Designing a minibinder against a bacterial dihydrofolate reductase

The surface this binder covers, on dihydrofolate reductase from a Clostridiales bacterium, consists of a short helix and the loops around it, where exposed hydrophobic side chains lie among positively charged ones. The binder has 84 residues and meets this surface with its second and third helices. All structures and binding effects here come from computation, not experiment.

Target sequence: MMKAIAAVNSKGYIGKGGDLMYSIREDMKYFASVTRGKTLVMGRKTLLSLPGGKGLKGRTNILLSRTITPEEAKDREVLPVRDVQGLFDLLASRSIPQEEVFVIGGGEIYSLLLPYCDTLYITRVFSDETGEVRFPDIPDDFTLTEGEMQYAGELAFRFDTYAKNR

Starting binder sequence: NREKRRIFEEMLREIDRALRALGLTSSMSEEELLKRVKNQVYLYYAKYSPDIIEANFTEEEIDALLDELIEINLAIVRERVRRQ

Co-folded model of the target and the binder:
């Protein structure tokens, strides 16, 4: 099964105004480390928020979108798939293990792919700010392992892991 | 060292271009401007990190690089919005 990675605040928000809600250096280092050499699956809004609107170097980048052309996908350095079946067909054809795949957003993509994930890397940000985009509710068949409390200035955060029950 | 300078200057140019595209305004607080600058610096770190930055910079040098990119770009953004 696949994995997901997100930063989620106390109210379940992941984004506001088309941008990240929090600028935590340690979280970006964590993201870069966890995803090194891995496969990323994202929606169009997430792709456009990346540097230059392109896939991240050193990873295999998959765009789940019904609207992207092959020419745009090439220019943006992503592999396009149109739906969930297309995603799994691509992974199989390229011999990409599902455990090396990280869903990185946005909210619609998390909701669509969460049923296919067995591990959620959740940076829990302890802030009550209201955003615009939520992470989907995490099912009861996941077990939470809490990380150690850390601080970026006065902002408390924690690297949590949710693992699906056997 | 020459490669470090090349990487730094490339990142500085790319981050400046990204920040200009965001449409930042003088009505934004200093705190809001800093957040936007940090977001772009950290996104570009993630872009380069596995292949380029880690091959050329120590862990301590990475923190110094990020601090310098934030400081310079924040100063540029502050001046740009002040002149609006």
């Amino acid at each position: 099964m696949m994995k997901a990675i997100a930063a989620v605040n106390s109210k379940g928000y992941i984004g506001k105004g088309g941008d990240l809600m929090y600028s935590i250096r340690e979280d970006m280092k964590y993201f870069a480390s966890v995803t090194r050499g891995k496969t990323l699956v994202m929606g169009r809004k997430t792709l456009l928020s990346l540097p230059g609107g392109k896939g991240l170097k050193g990873r295999t980048n998959i765009l789940l979108s019904r609207t992207i052309t092959p020419e745009e996908a090439k220019d943006r350095e992503v592999l396009p798939v149109r739906d969930v079946q297309g995603l799994f067909d691509l992974l199989a054809s390229r011999s990409i293990p599902q455990e090396e795949v990280f869903v990185i957003g946005g909210g619609e993509i998390y909701s669509l792919l969460l049923p296919y994930c067995d591990t959620l890397y959740i940076t829990r940000v302890f802030s009550d700010e209201t955003g615009e985009v939520r992470f989907p509710d995490i099912p009861d068949d996941f077990t939470l392992t809490e990380g150690e409390m850390q601080y970026a200035g006065e902002l408390a955060f924690r690297f949590d892991t949710y693992a699906k029950n056997r | 060292n020459r490669e470090k300078r090349r990487i730094f200057e490339e990142m500085l140019r790319e981050i400046d271009r990204a920040l200009r595209a965001l449409g930042l305004t003088s009505s934004m607080s200093e705190e809001e401007l800093l957040k936007r600058v940090k977001n772009q610096v950290y996104l570009y770190y993630a872009k380069y990190s596995p292949d380029i930055i880690e091959a050329n910079f120590t862990e301590e040098e990475i923190d110094a690089l990020l601090d310098e990119l934030i400081e310079i770009n924040l100063a540029i953004v502050r001046e740009r919005v002040r002149r609006q």

Each variant is built on the current lead, initially the starting binder, and compared with it. Replacements always refer to the binder.

What K38D, Y45L, K47L and P50M do together in helix 2 is sharply reduce predicted binding. The original side chains rest against target S23, K29, P51 and R36, respectively. The variant cannot be placed reliably on the target, so there are no new contacts to interpret, and it is dropped.

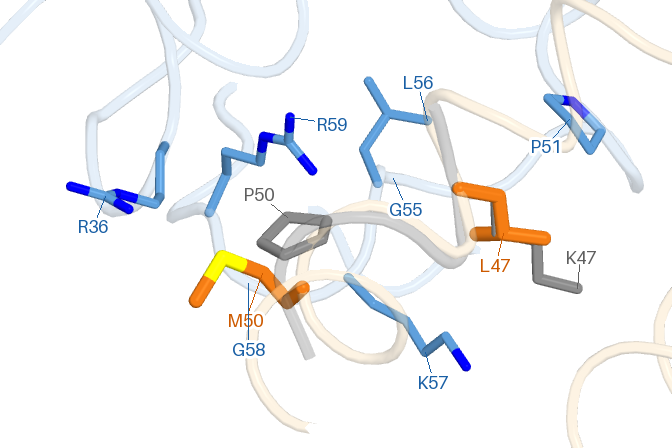
K47L and P50M near target R36, P51 and K57, with old side chains gray, new ones orange and target residues blue. The close-ups each come from a single predicted structure, whose polar contacts are dashed; a bond that most other predictions lack is treated as absent in the text.

Through Y42M, Y45A and S49T in helix 2 and D63N in helix 3, the binder's predicted affinity falls steeply. Binder Y42 spans target S23, I24, R25 and M28 and hydrogen-bonds to R25, whereas methionine reaches only R25 and M28. Alanine loses target K29, and neutral N63 cannot keep the salt bridges to target R25 and K29. The binder shifts, plausibly because several anchors go at once.

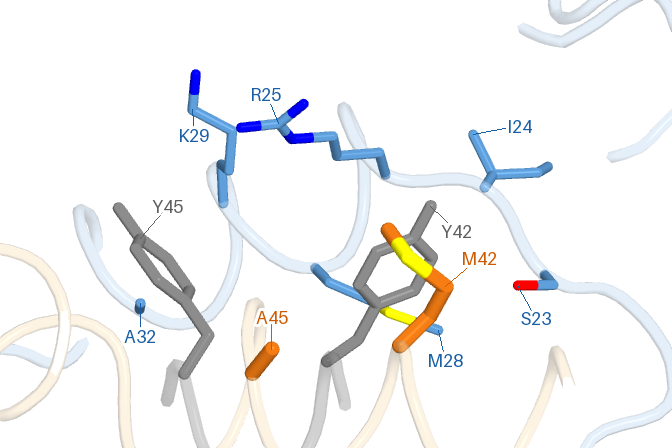
Y42M and Y45A beside target S23, I24, R25, M28 and K29.

Engineered into the current lead, N1G at the binder's tip and K38E in helix 2 tighten predicted binding. Position 1 has no lasting target contact either way, and glutamate lies against target S23 as lysine did. Extra negative charge may suit this basic surface, but the contacts do not explain the gain. This variant becomes the current lead.

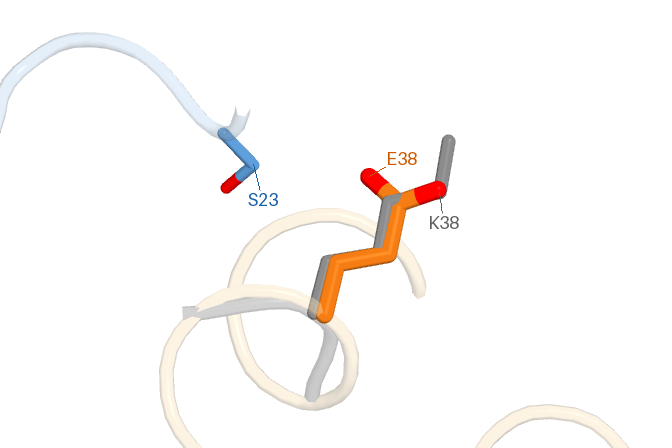
K38E next to target S23.

Here is the call for N39E, S49R, P50G and D51N, all in helix 2: predicted binding is far down. In the lead, N39 hydrogen-bonds to target S23, P50 sits against target R36 and R59, and D51 bonds to the backbone of target G58. The variant finds no dependable position. Adding an arginine and removing an acid near target arginines may be unfavorable.

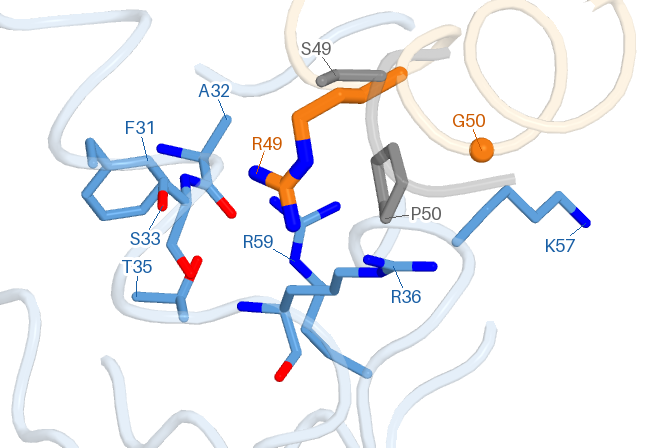
S49R and P50G, laid onto the earlier design's pose, near target A32, R36 and R59.

The predicted effect of Y42N in helix 2, with L66S and D67N in helix 3, is strongly negative. All three original residues touch target R25, the ring and the leucine by packing and the aspartate by a salt bridge. No convincing complex emerges, probably because small, neutral polar residues supply neither the bulk nor the charge.

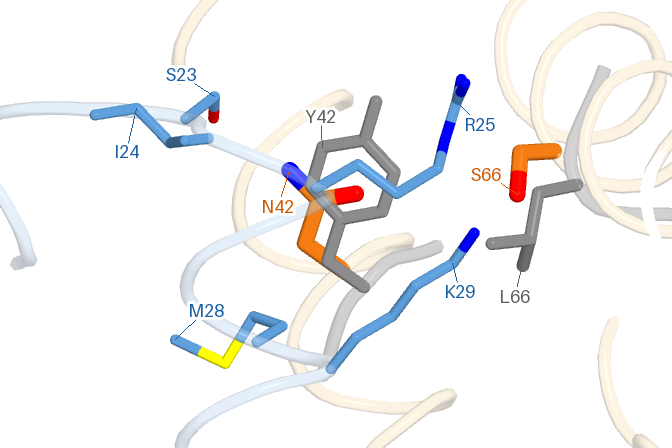
Y42N and L66S around target R25 and M28.

What Y45S and E54Q in helix 2 and L66Y in helix 3 do is greatly weaken predicted binding. Serine gives up the tyrosine's contact with target K29, and glutamine only grazes target R36, where glutamate made a salt bridge. The new Y66 reaches both target R25 and K29, but that apparently does not compensate.

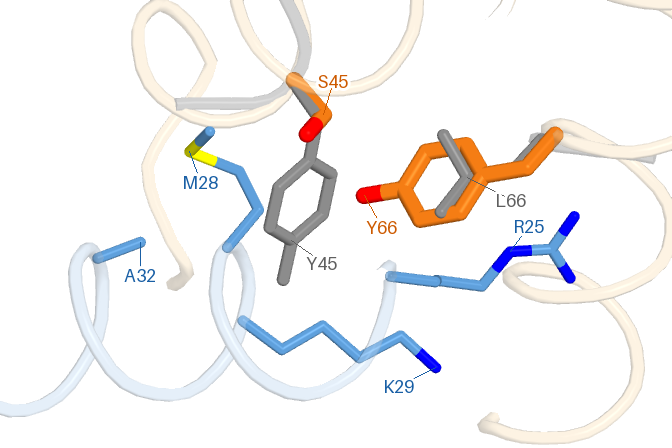
L66Y and Y45S near target R25, M28 and K29.

With L43R and Y44E in helix 2, the binder's computed affinity falls a long way. Both original residues lie against target P51. Arginine keeps that contact and adds a salt bridge to target D19 and a hydrogen bond to the backbone of target S49, but glutamate scarcely reaches the proline. Binder A46 also loses target M28. New polar bonds seem a poor exchange for hydrophobic packing here.

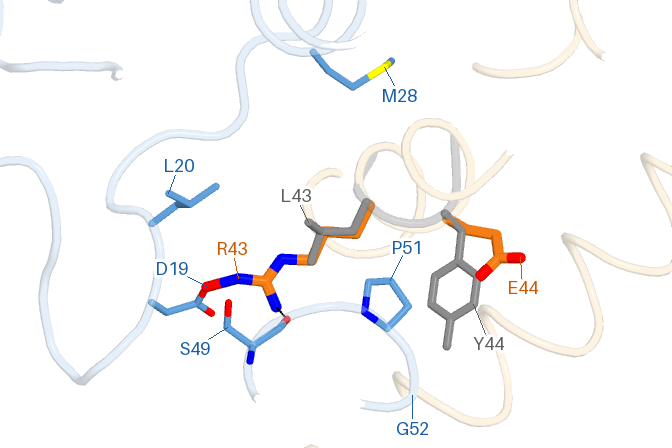
L43R and Y44E near target D19, S49 and P51.

Introduced into the current lead, K35E in helix 2 and L66V in helix 3 loosen predicted binding considerably. Binder K35 lies along target M21 and hydrogen-bonds to its backbone, while glutamate only brushes the loop and cannot donate such a bond. Valine still meets target R25, so the lysine is the likelier loss, though neither change is tested alone.

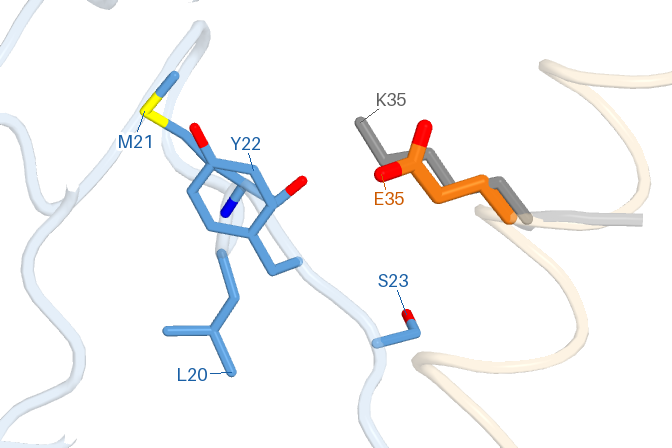
K35E beside target L20, M21 and S23.

For K35Y and Y42F in helix 2, with I62R in helix 3, the call is that predicted binding is far down. Y35 bonds to the backbone of target L20 and trades packing against M21 for Y22 and S23. Phenylalanine keeps the packing of Y42, and position 62 loses only a glancing touch on target K29. These modest changes do not explain so large a drop.

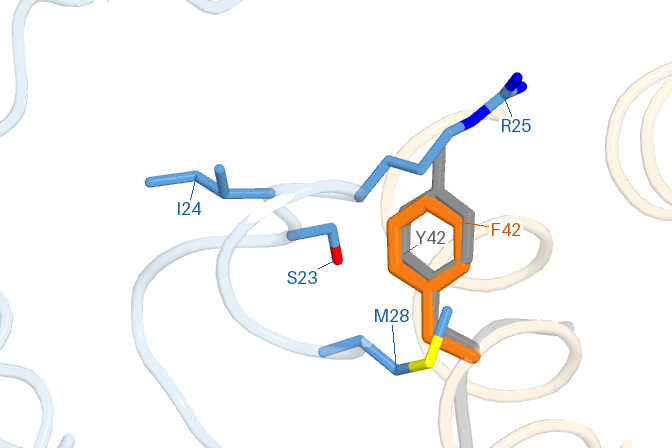
Y42F against target S23, I24, R25 and M28.

The effect of K35V in helix 2, with D63K and L66N in helix 3, is strongly negative for predicted binding, and the variant has no trustworthy placement. Valine cannot make the lysine's side-chain bond to target M21, and asparagine replaces a hydrophobic partner of target R25. D63K puts a positive charge where an acid paired with target R25 and K29, which probably brings repulsion.

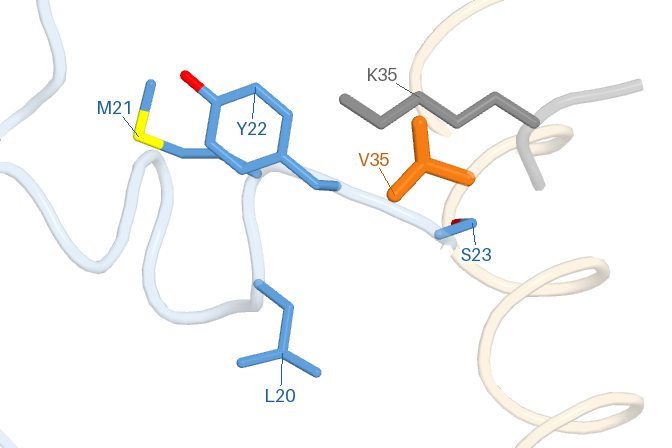
K35V near target L20, M21 and S23.

What E30D, N39D, Y44H and A46V do, all in helix 2, is boost predicted binding. Alanine 46 touches target M28, and valine extends that contact to F31 and L56 while keeping the backbone hydrogen bond to target R59. D39 still bonds to target S23, H44 still meets target P51, and position 30 stays off the interface. Binder K35 now bonds to the backbone of target L20. Better filling of a hydrophobic patch is a plausible cause, though valine is not tested alone. All four replacements pass into the new current lead.

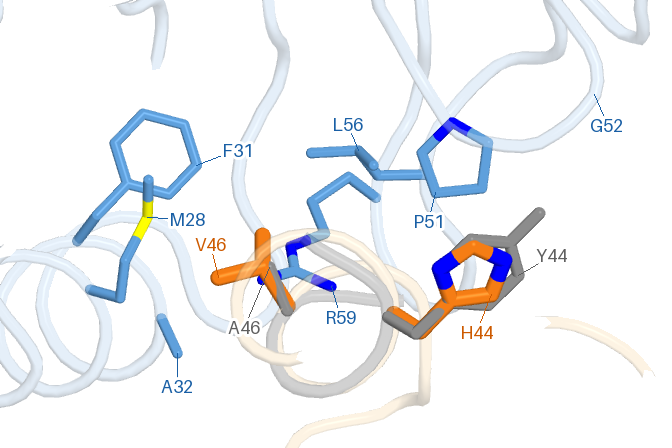
A46V and Y44H near target M28, F31, P51 and L56.

Through Y42I and K47N in helix 2, predicted affinity falls sharply. Isoleucine retains target S23 and M28 but loses I24 and R25. Asparagine keeps target P51, adds L56 and bonds to the backbone of K57, so the missing ring is the more evident problem.

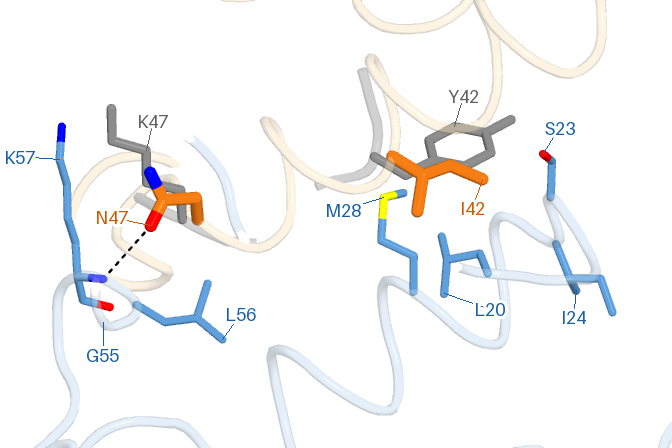
K47N and Y42I near target S23, M28, L56 and K57.

Built into the current lead, R36K in helix 2, N56G in the following loop and L74F in helix 3 tighten predicted binding. Lysine keeps the arginine's salt bridge to target D19, and the other two positions make no lasting target contact. Elsewhere, binder Y45 and V46 gain target A32 and binder D51 pairs with target K57, while P50 loses its contacts. The benefit may be indirect, from how the helices settle. This variant is now the current lead.

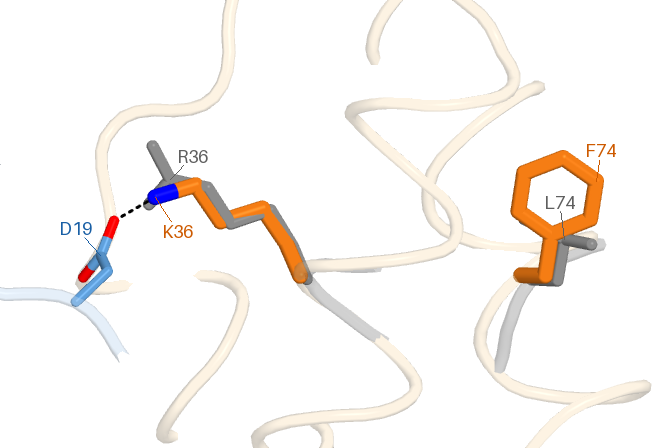
R36K and L74F, with target D19.

Here is the call for E38T in helix 2 and L66K in helix 3: predicted binding is down by a wide margin. Threonine meets target S23 more fully than glutamate did, and lysine still lies against target R25. However, binder D63 loses its salt bridge to target K29. The added positive charge may compete for that acid or repel R25.

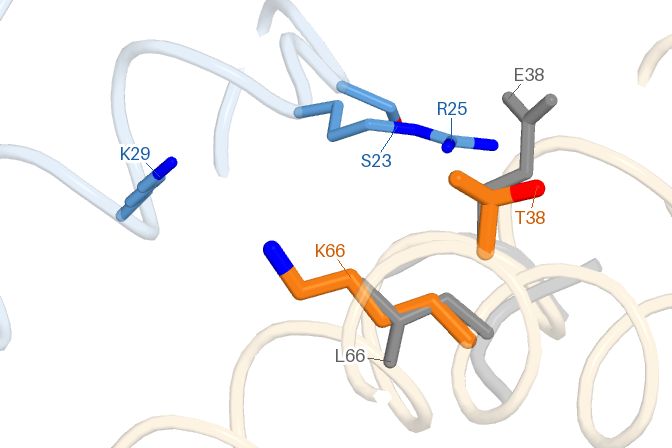
L66K and E38T near target S23, R25 and K29.

The predicted effect of D39N, L43A and Y45L in helix 2, with E59A in helix 3, is negative. N39 keeps the hydrogen bond to target S23, and A43 still touches target P51. Leucine holds target K29 but loses A32, and A59 forfeits a salt bridge to K29. Smaller side chains may leave the interface less well filled.

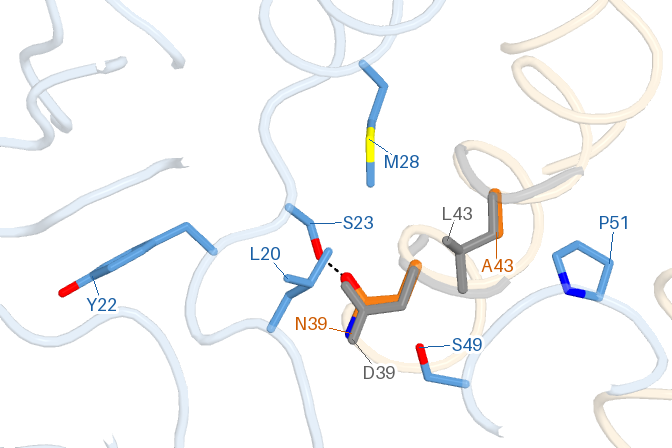
D39N and L43A near target S23 and P51.

What I53Y in helix 2 and E59A in helix 3 do is leave predicted binding about where it was, and the current lead stays. Tyrosine keeps the isoleucine's contact with target R36 and adds a hydrogen bond to the backbone of target S33. The salt bridge from position 59 to target K29 disappears again, so it is either dispensable or offset by the tyrosine.

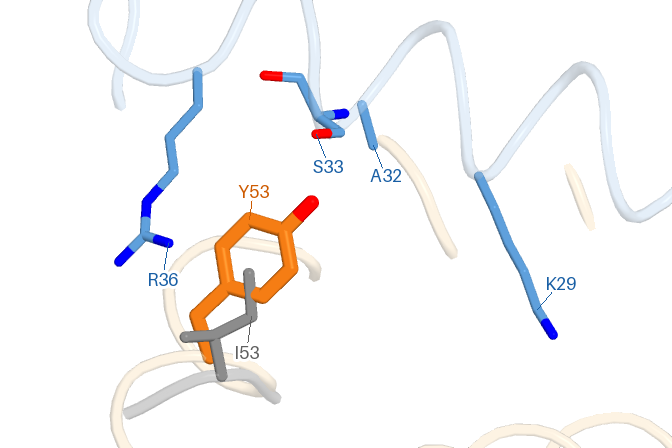
I53Y beside target S33 and R36.

With K35R in helix 2 and D63L in helix 3, expected affinity falls steeply. Arginine preserves the charge but not the lysine's hold on target L20 and M21, and only skims S23. Leucine touches target R25 but cannot form the aspartate's salt bridges to R25 and K29. Either loss could account for the drop.

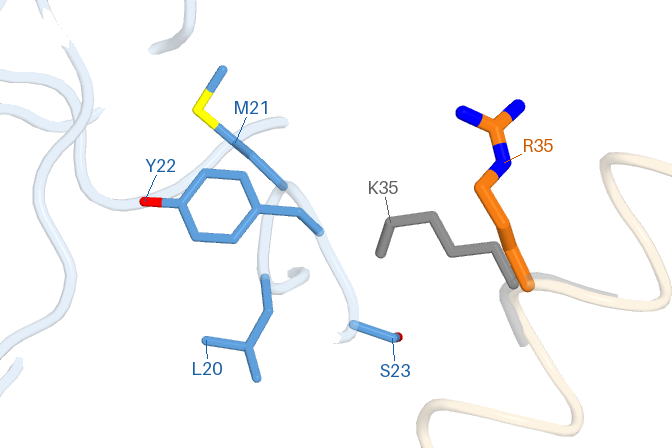
K35R near target L20, M21 and S23.

Engineered into the current lead, K35F, Y45V and S49W in helix 2 and D67Y in helix 3 loosen predicted binding. Tryptophan reaches target K29, A32 and R36, far more than serine did. However, F35 leaves target L20 and M21 for S23, V45 trades target K29 and A32 for M28, and Y67 loses the salt bridge to target R25. Binder D39 also loses its bond to target S23. The added bulk apparently cannot make up for all this.

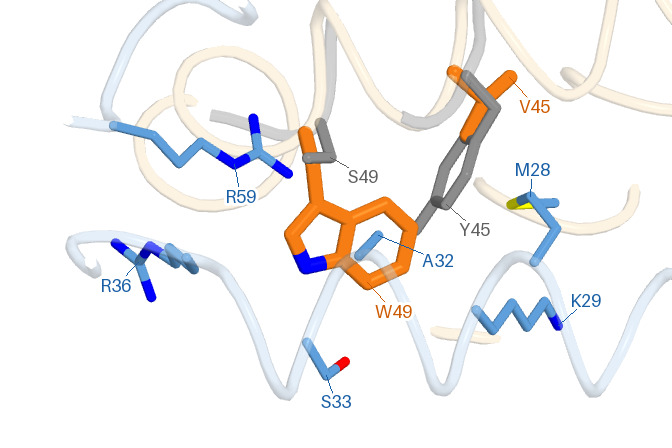
S49W and Y45V near target M28, K29, A32 and R36.

The best design overall carries N1G, K38E, E30D, N39D, Y44H, A46V, R36K, N56G and L74F. It is predicted to bind far better than the starting binder, with a confidently modelled interface.

Final binder sequence: GREKRRIFEEMLREIDRALRALGLTSSMSDEELLKKVEDQVYLHYVKYSPDIIEAGFTEEEIDALLDELIEINFAIVRERVRRQ

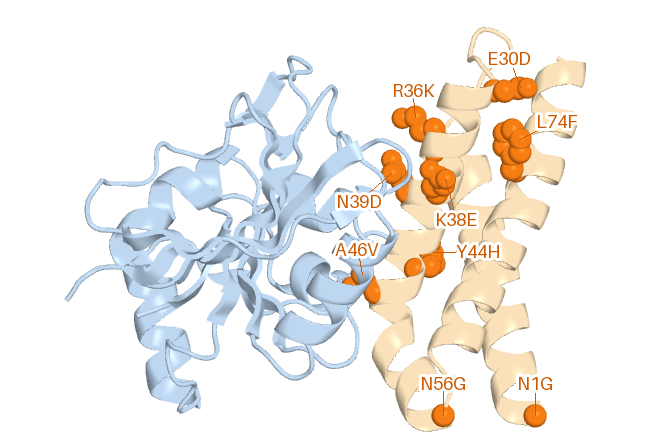
The final complex, with the target pale blue, the binder pale orange and side chains that differ from the start as orange spheres.

Because the replacements come in groups, the lessons for single positions are inferences. Along helix 2, the predictions favor a tyrosine at 42 spanning target S23 to M28, another at 45 against target K29 and A32, and a compact hydrophobic residue such as valine at 46, among target M28, F31 and L56. Binder L43, K47 and a ring at 44 cover target P51. At the target loop from D19 to S23, they favor lysine specifically at 35, a positive charge at 36 and a small hydrogen-bonding residue at 39.

On helix 3, the predictions favor acids at 63 and 67 to pair with target R25, the former also with K29, and leucine at 66 against R25. Positions 53 and 59 appear more forgiving. The changes to avoid are removing those acids, adding positive charge near target R25 and K29, shrinking the two tyrosines, and trading hydrophobic cover of target P51 for charged side chains.